Substitutions in a minibinder against a NIPSNAP family containing protein

Target (NIPSNAP family containing protein): MKTIQLRTYTIVDGEFDAFLEWWKEWMPRVRAAAGFGIEFAYAVRESNQFVWAVSIEGDEAAFLELESTYMASEGRAEAFAGVPQRVAVSKVGFVEALA

Starting minibinder: GPEELLRYLEEEGREAFRGLMRLAERNPRLREKLERFFEALARFEENPERRGEAYRALREVVREARKLPPEERKAFFRELSRLRPVSPMRDYPD

The predicted pose of the binder on its target:
């Protein structure tokens, strides 16, 4: 069983490239180290949006526990050290894969 | 104290606060860590520079909660996730 969480962000005007550089530098590595897979990650430049999904092999309860563990991890703390807020709006939720 | 956080929470967050306290009621170690986390979150609401303190306190809560029996453990992390959407610890952009 795979649990998938979709993450949709609108990025602050003028911060898009900096956000992408930061995400590429840190998120694949720190998410993988925490036990998450990344299903996809798309930059939607026309609307300043970034859409990506993370997953685990397990149910929602396992996902939520791993997410709290990740939020508290040293790797995440390092990734966010000195990083300004670049996301203006976010929407996060569990989704079902149809394809 | 930990109740200071309630001023910054909406109804769903206040429900999560109460649920977490209930789940920790008979576990002094977890309750202590949880109370310190709630205090740290309240301070973070007042001063964004205190983000590190909140995350360090969260780490202690997670460490203790992972020791709970399976059904209590699942319930605890479910309630904890309900707290985050209404707190400054929402995970932008990760």
């Amino acid at each position: 069983m795979k649990t998938i969480q979709l993450r949709t962000y609108t990025i602050v005007d003028g911060e898009f490239d900096a956000f992408l550089e930061w995400w590429k530098e840190w998120m694949p590595r720190v998410r993988a180290a925490a036990g998450f897979g990344i299903e996809f990650a798309y930059a939607v430049r026309e609307s300043n949006q970034f859409v990506w999904a993370v997953s685990i092999e397990g149910d929602e309860a396992a996902f939520l526990e791993l997410e709290s563990t990740y939020m508290a991890s040293e790797g995440r703390a390092e990734a966010f050290a000195g990083v300004p807020q670049r996301v203006a709006v976010s929407k996060v939720g569990f989704v079902e894969a149809l394809a | 104290g930990p109740e200071e956080l309630l001023r910054y929470l909406e109804e769903e967050g206040r429900e999560a606060f109460r649920g977490l306290m209930r789940l920790a009621e008979r576990n002094p170690r977890l309750r202590e860590k949880l109370e310190r986390f709630f205090e740290a979150l309240a301070r973070f609401e007042e001063n964004p520079e205190r983000r590190g303190e909140a995350y360090r306190a969260l780490r202690e809560v997670v460490r203790e909660a992972r020791k709970l029996p399976p059904e209590e453990r699942k319930a605890f992390f479910r309630e904890l996730s309900r707290l985050r959407p209404v707190s400054p610890m929402r995970d932008y952009p990760d």

All structures and outcomes here are computed rather than measured, with each effect judged at the predicted binding interface.

Round 1. Lysine replaces binder Arg59 and leucine replaces Val62, both in helix 4, while methionine replaces Arg73 in helix 5. Predicted affinity decreases sharply. In the starting design, Arg59 forms a salt bridge with target Glu74, Val62 rests against target Ser68 and Thr69, and Arg73 pairs with target Glu65. The variant cannot be placed reliably, and no single substitution can be blamed.

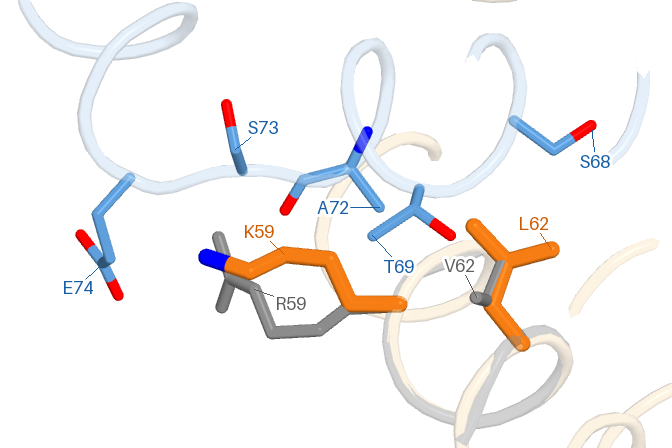
Leu62 and Lys59 overlaid on the earlier pose near target Ser68, Thr69, Ala72 and Glu74, with old side chains gray, new ones orange and target residues blue. These views use one predicted model apiece and draw its polar contacts as dashes; a bond that most other predictions lack is treated as absent in the text.

Round 2. Glutamine alone in place of binder Arg73 gives a much poorer predicted binder, again without a dependable pose. Glutamine can donate hydrogen bonds but is shorter and uncharged, which suggests that the salt bridge to target Glu65 helps anchor the binder.

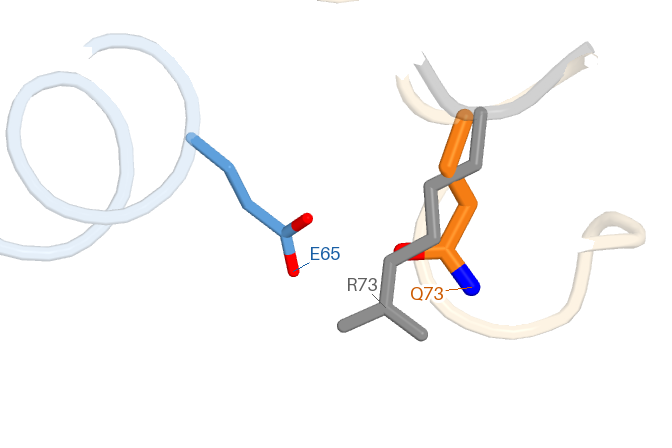
Glutamine in place of Arg73, overlaid on the earlier pose beside target Glu65.

Round 3. The binder receives glutamine in place of Arg66 (helix 4) and asparagine in place of both Val86 (helix 5) and Asp91 (the C-terminal loop). The set is predicted to improve binding and becomes the running best. Gln66 trades a salt bridge with target Glu65 for hydrogen bonds to Glu65 and Thr69, while binder Arg73 still supplies a countercharge. Asn91 just reaches target Gln85, and position 86 has no persistent contact before or after. The new hydrogen bonds may contribute, but the credit cannot be divided.

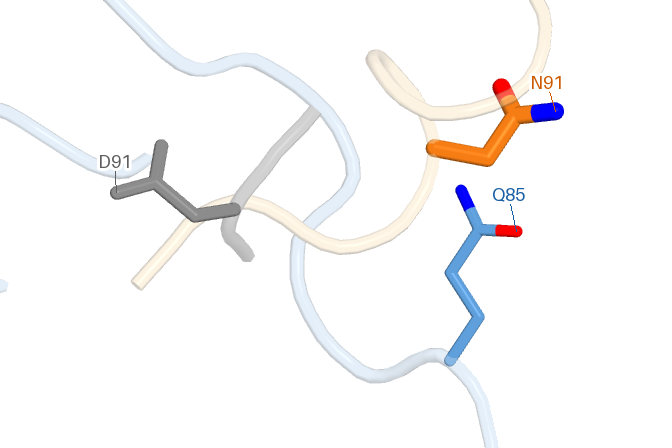
Asparagine in place of Asp91 near target Gln85, with the old binder overlaid on the new pose.

Round 4. Glutamine replaces binder Arg51 in helix 4, and asparagine and alanine replace Arg78 and Leu80, respectively, in helix 5. The combination is predicted to be very damaging. Arg51 hydrogen-bonds to the backbone of target Phe80, whereas the shorter Gln51 only grazes Phe80 and Arg76. Positions 78 and 80 remain in marginal contact with target Leu64 and Ser68. The lost hydrogen bond is a plausible cause, though changes within helix 5 could also matter.

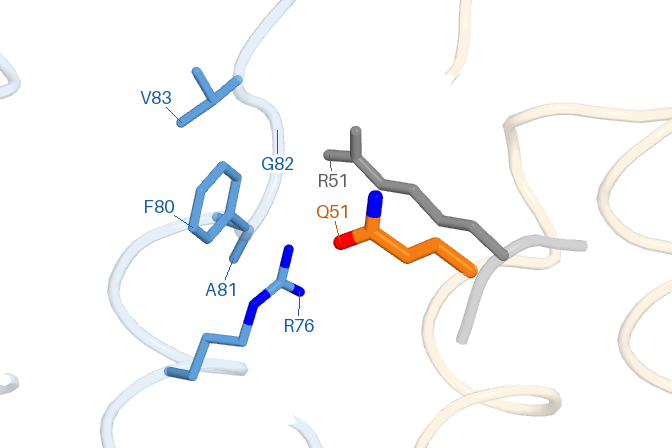
Glutamine in place of Arg51, with target Arg76 and Phe80 to Val83.

Round 5. With tyrosine in place of binder Val62 and histidine in place of both Arg73 and Arg84 (helix 5), predicted affinity decreases steeply. No trustworthy pose emerges. Histidine is short and mostly neutral, a weak stand-in for the arginines that pair with target Glu65 and Glu67, and tyrosine may crowd target Ser68 and Thr69. Given round 2, losing Arg73 could be enough on its own.

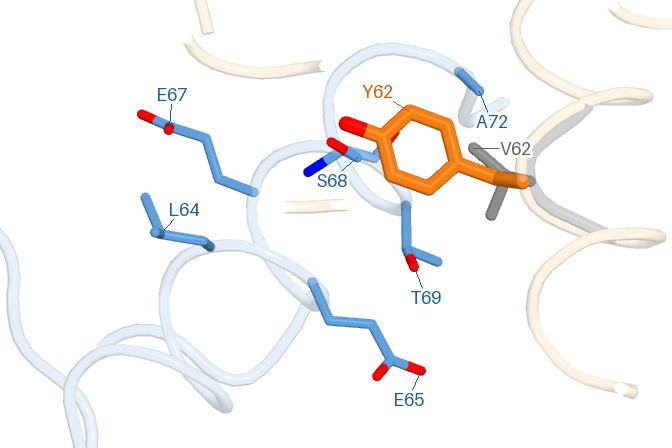
Tyrosine in place of Val62, overlaid on the earlier pose near target Glu65, Ser68, Thr69 and Ala72.

Round 6. Asparagine in place of binder Tyr55, in helix 4, is predicted to be tolerated, and the running best stands. The tyrosine lies against target Met71 and Arg76 and hydrogen-bonds to the latter, while asparagine only brushes this surface. Elsewhere, binder Asn91 gains a hydrogen bond to target Ser90 and binder Arg51 loses its bond to target Phe80. The ring appears dispensable despite its contacts.

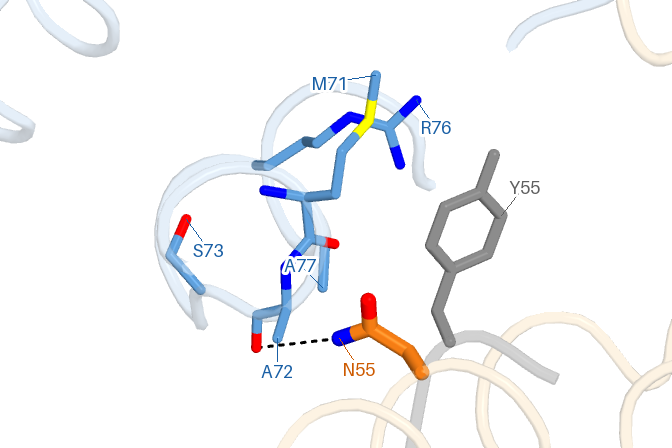
Asparagine in place of Tyr55, with target Met71, Ala72, Ser73, Arg76 and Ala77.

Round 7. Valine in place of binder Leu58, in helix 4, is predicted to impair binding severely. Leucine spans target Met71 and Ala72, but valine, one carbon shorter, keeps only Ala72. This nonpolar patch seems to need leucine's reach, and valine's lower helix propensity may add to the cost.

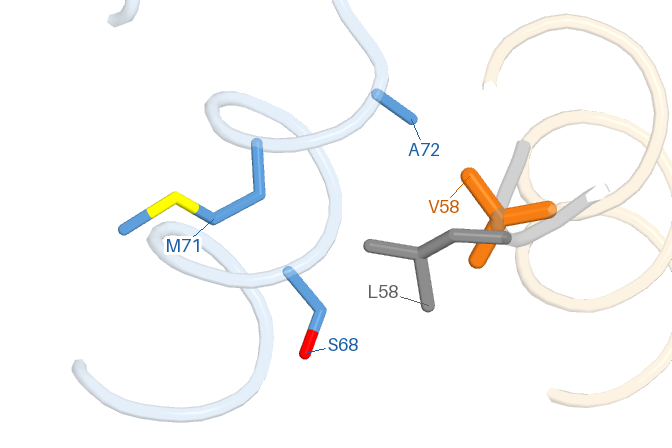
Valine in place of Leu58, with target Ser68, Met71 and Ala72.

Round 8. Alanine in place of Asp94, the binder's C-terminal residue, yields a better predicted binder and is carried forward. Aspartate forms a salt bridge with target Arg76 and a hydrogen bond to Tyr70, but also presses against nonpolar Met27 and Phe80. Alanine instead nestles against target Tyr9 and Trp22, and its backbone hydrogen-bonds to Tyr70. Nearby, binder Pro93 gains packing on target Tyr9, and Asn91 a hydrogen bond to target Gln85. Burying a charged side chain in this largely aromatic pocket probably costs more than the salt bridge returns.

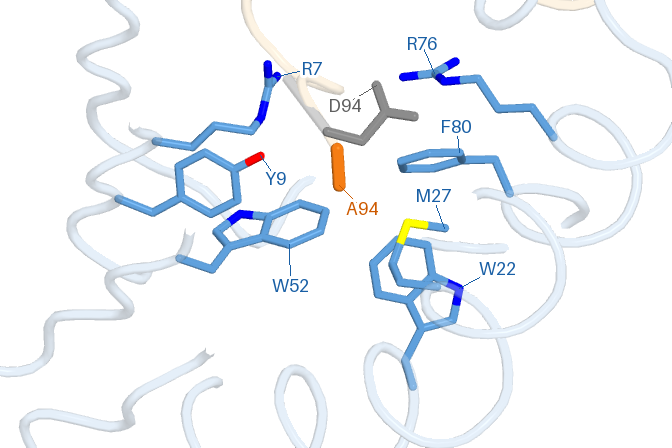
Alanine in place of Asp94, with target residues including Tyr9, Trp22, Met27, Arg76 and Phe80.

Round 9. Methionine replaces binder Arg51, valine replaces Gln66 and phenylalanine replaces Arg73. Predicted affinity decreases greatly. These nonpolar side chains cannot reproduce the hydrogen bonds of Arg51 to the backbone of target Phe80 and Val83, those of Gln66 to target Glu65 and Thr69, or the Arg73 salt bridge. The binder shifts, bringing Val66 and Phe73 onto target Ala61 and pulling Leu58 off target Met71 and Ala72. Together, the polar contacts seem to hold the helices in register.

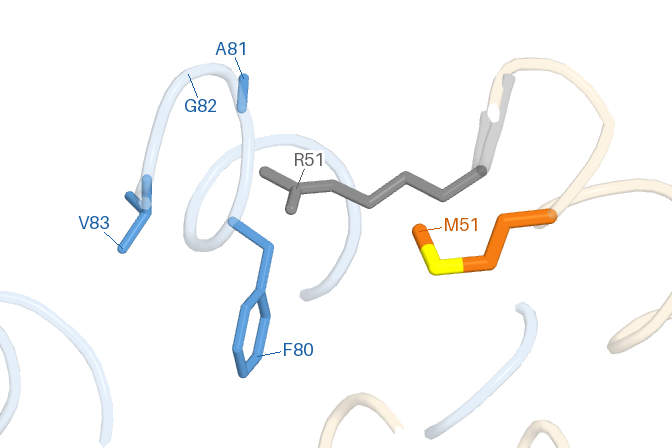
Methionine in place of Arg51, with target Phe80 to Val83.

Round 10. Tyrosine in place of binder Phe77, in helix 5, makes a far poorer predicted binder. The ring still lies on target Glu65 and Ser68 and now also meets Leu64, but binder Val62 loses target Thr69 and Asn91 loses target Gln85. The added hydroxyl finds no evident hydrogen-bond partner and may disturb a close fit, though the contacts do not fully explain so large a loss.

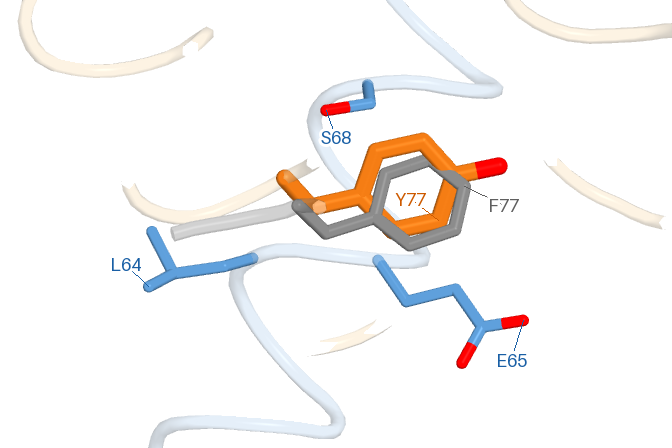
Tyrosine in place of Phe77, with target Leu64, Glu65 and Ser68.

Round 11. The binder takes leucine in place of Arg51, tryptophan in place of Tyr55 and asparagine in place of Leu80. This is predicted to be highly damaging, and the pose becomes uncertain. Leucine cannot donate side-chain hydrogen bonds to the target backbone at Phe80 and Val83, tryptophan adds bulk beside target Arg76, and asparagine may weaken helix 5. Their separate effects are unresolved.

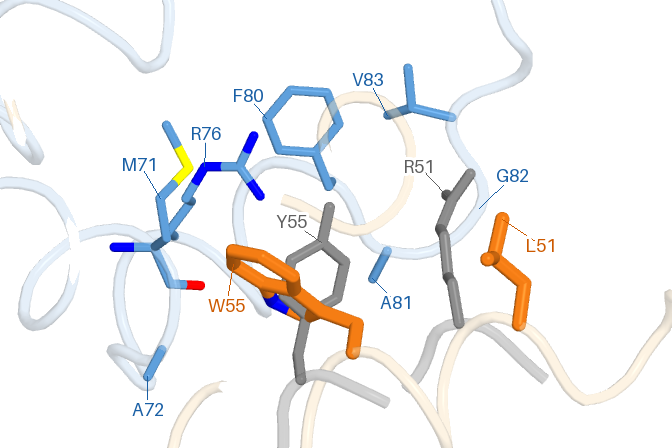
Leu51 and Trp55 overlaid on the earlier pose near target Met71, Arg76, Phe80 and Val83.

Round 12. Glutamate replaces binder Arg73, valine replaces Lys74 in helix 5, and glutamine replaces Tyr92 in the terminal loop. The set is predicted to impair binding heavily. With no reliable pose, the explanation rests on the old contacts. Glu73 would face the like charge of target Glu65, valine lacks the long chain that Lys74 lays on target Ala61, and glutamine lacks the ring that Tyr92 sets against target Phe80 and Gln85.

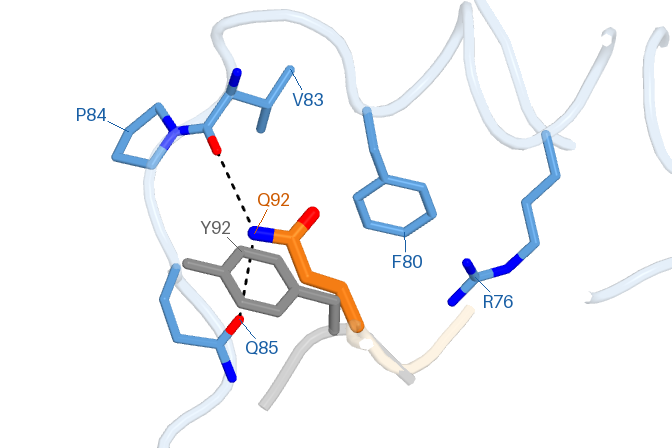
Glutamine in place of Tyr92, with target Arg76, Phe80, Val83, Pro84 and Gln85.

Round 13. Tryptophan in place of binder Arg84 leaves predicted affinity essentially unchanged and is not kept. Arginine pairs with target Glu67 and touches Met71, but also sits near positively charged target Arg7. Tryptophan retains only the Met71 contact, so losing the attraction may be offset by relieving the repulsion.

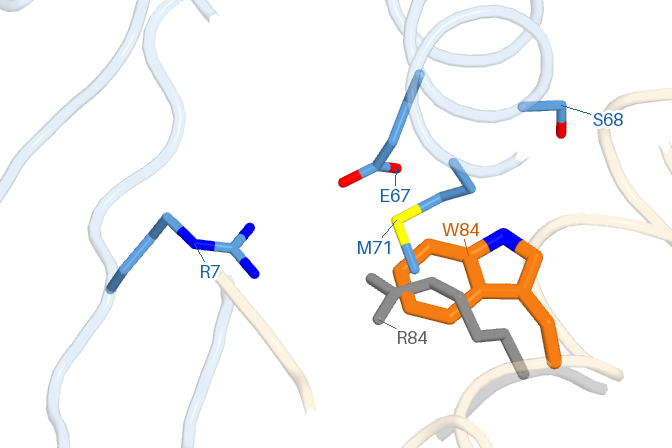
Tryptophan in place of Arg84, with target Arg7, Glu67, Ser68 and Met71.

Round 14. With tryptophan in place of binder Ala94, predicted affinity decreases drastically. The terminal residue loses its packing on target Tyr9 and Trp22 and its bond to Tyr70, making only a backbone hydrogen bond to target Arg76. The indole is apparently too large for the pocket, so the terminus is displaced.

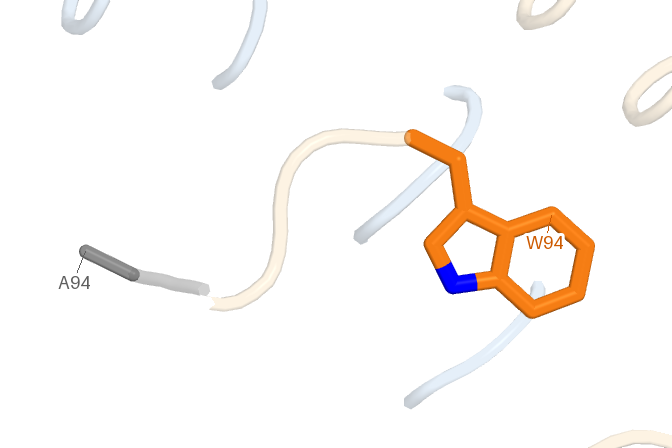
Tryptophan in place of Ala94, with the old binder overlaid on the new pose.

Round 15. Arginine in place of binder Pro85, in helix 5, is predicted to be advantageous and joins the running best. Neither residue contacts the target persistently, so direct contacts do not explain the gain. Removing proline may let the helix form more regularly. Neighboring Arg84 gains packing on target Glu67, although binder Tyr55 loses its hydrogen bond to target Arg76 and binder Arg73 loses its packing on target Glu65 while keeping the salt bridge.

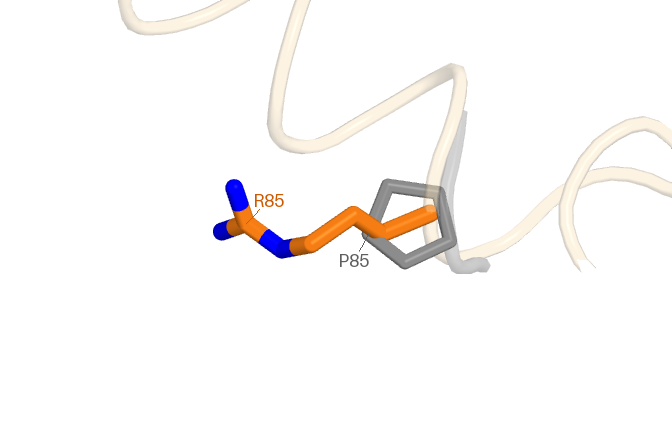
Arginine in place of Pro85, with no target residue close enough to be drawn.

Round 16. Tyrosine in place of binder Arg51 gives a poorer predicted binder. It hydrogen-bonds to target Arg76 but gives up the bonds to the backbone of Phe80 and Val83. This single substitution supports the idea that arginine's long, multi-donor side chain suits those backbone carbonyls.

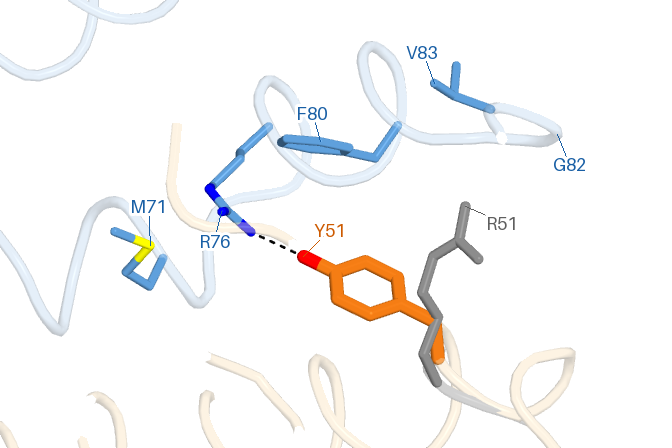
Tyrosine in place of Arg51, with target Met71, Arg76, Phe80, Gly82 and Val83.

Round 17. Phenylalanine in place of binder Tyr55 is predicted to be neutral and is not adopted. In the running best, the tyrosine only skims target Met71, Ala72 and Arg76. Phenylalanine settles against Arg76 without evident benefit, consistent with the permissiveness seen in round 6.

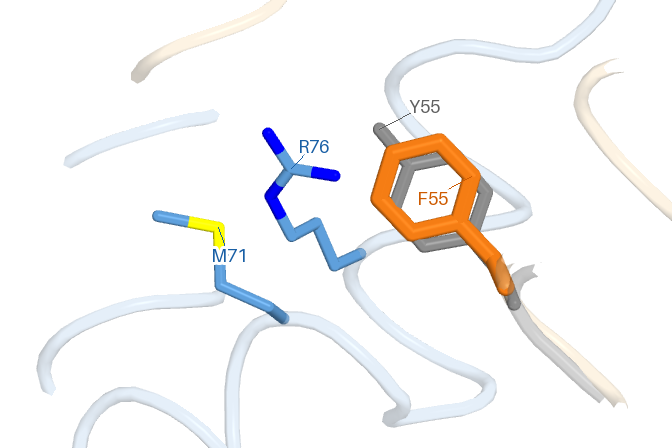
Phenylalanine in place of Tyr55, with target Met71 and Arg76.

Round 18. Glycine in place of binder Ala94 is predicted to be tolerated, and alanine stays. Glycine gives up the packing that alanine makes in the running best on target Tyr9, Trp22 and Met27, but preserves the backbone hydrogen bonds to Tyr9, Arg31 and Tyr70. Seating the terminal backbone seems to matter more than the methyl group.

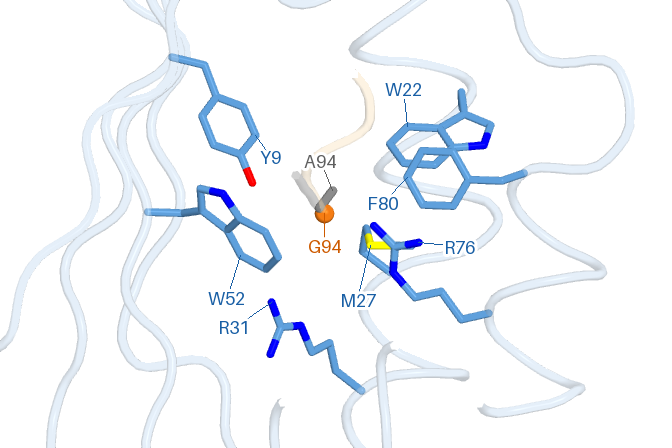
Glycine in place of Ala94, with target residues including Tyr9, Trp22, Met27 and Arg31.

The best design overall comes from round 15 and carries Gln66, Arg85, Asn86, Asn91 and Ala94. It is a far better predicted binder than the starting design, and its interface is modelled with confidence.

Final minibinder: GPEELLRYLEEEGREAFRGLMRLAERNPRLREKLERFFEALARFEENPERRGEAYRALREVVREAQKLPPEERKAFFRELSRLRRNSPMRNYPA

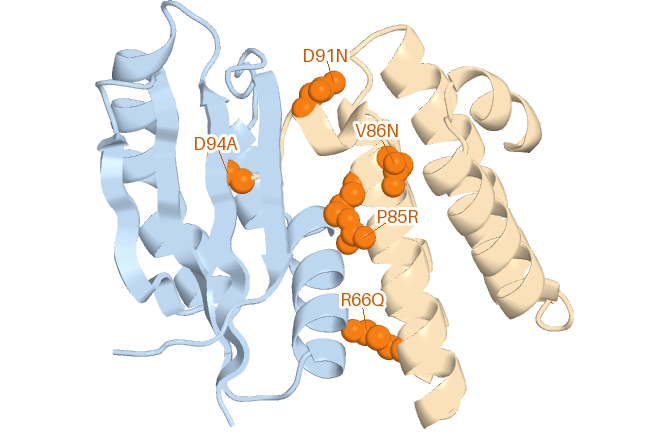
The whole final complex, with the target pale blue, the binder pale orange and side chains that differ from the start as orange spheres.

Against this target, the predictions favor two binder helices lying along the helical surface from target Ala61 to Glu74, with the binder's C-terminus tucked into the pocket around target Tyr9 and Trp22. On the helices, single substitutions support arginine at 73 for target Glu65, arginine at 51 for the target backbone at Phe80 and Val83, leucine at 58 for target Met71 and Ala72, and phenylalanine at 77 over target Glu65 and Ser68. Binder Arg59, Val62, Gln66, Lys74, Asn91 and Tyr92 also contact the target but are changed only in combinations, so their individual worth is less certain. Position 94 is best small and uncharged, as alanine or glycine. Position 55 accepts asparagine or phenylalanine, 84 accepts tryptophan, and 85 does better with arginine than proline. The predictions disfavor removing the charge at 73, replacing Arg51, shortening Leu58, adding a hydroxyl to Phe77, and placing an acidic or bulky side chain at 94.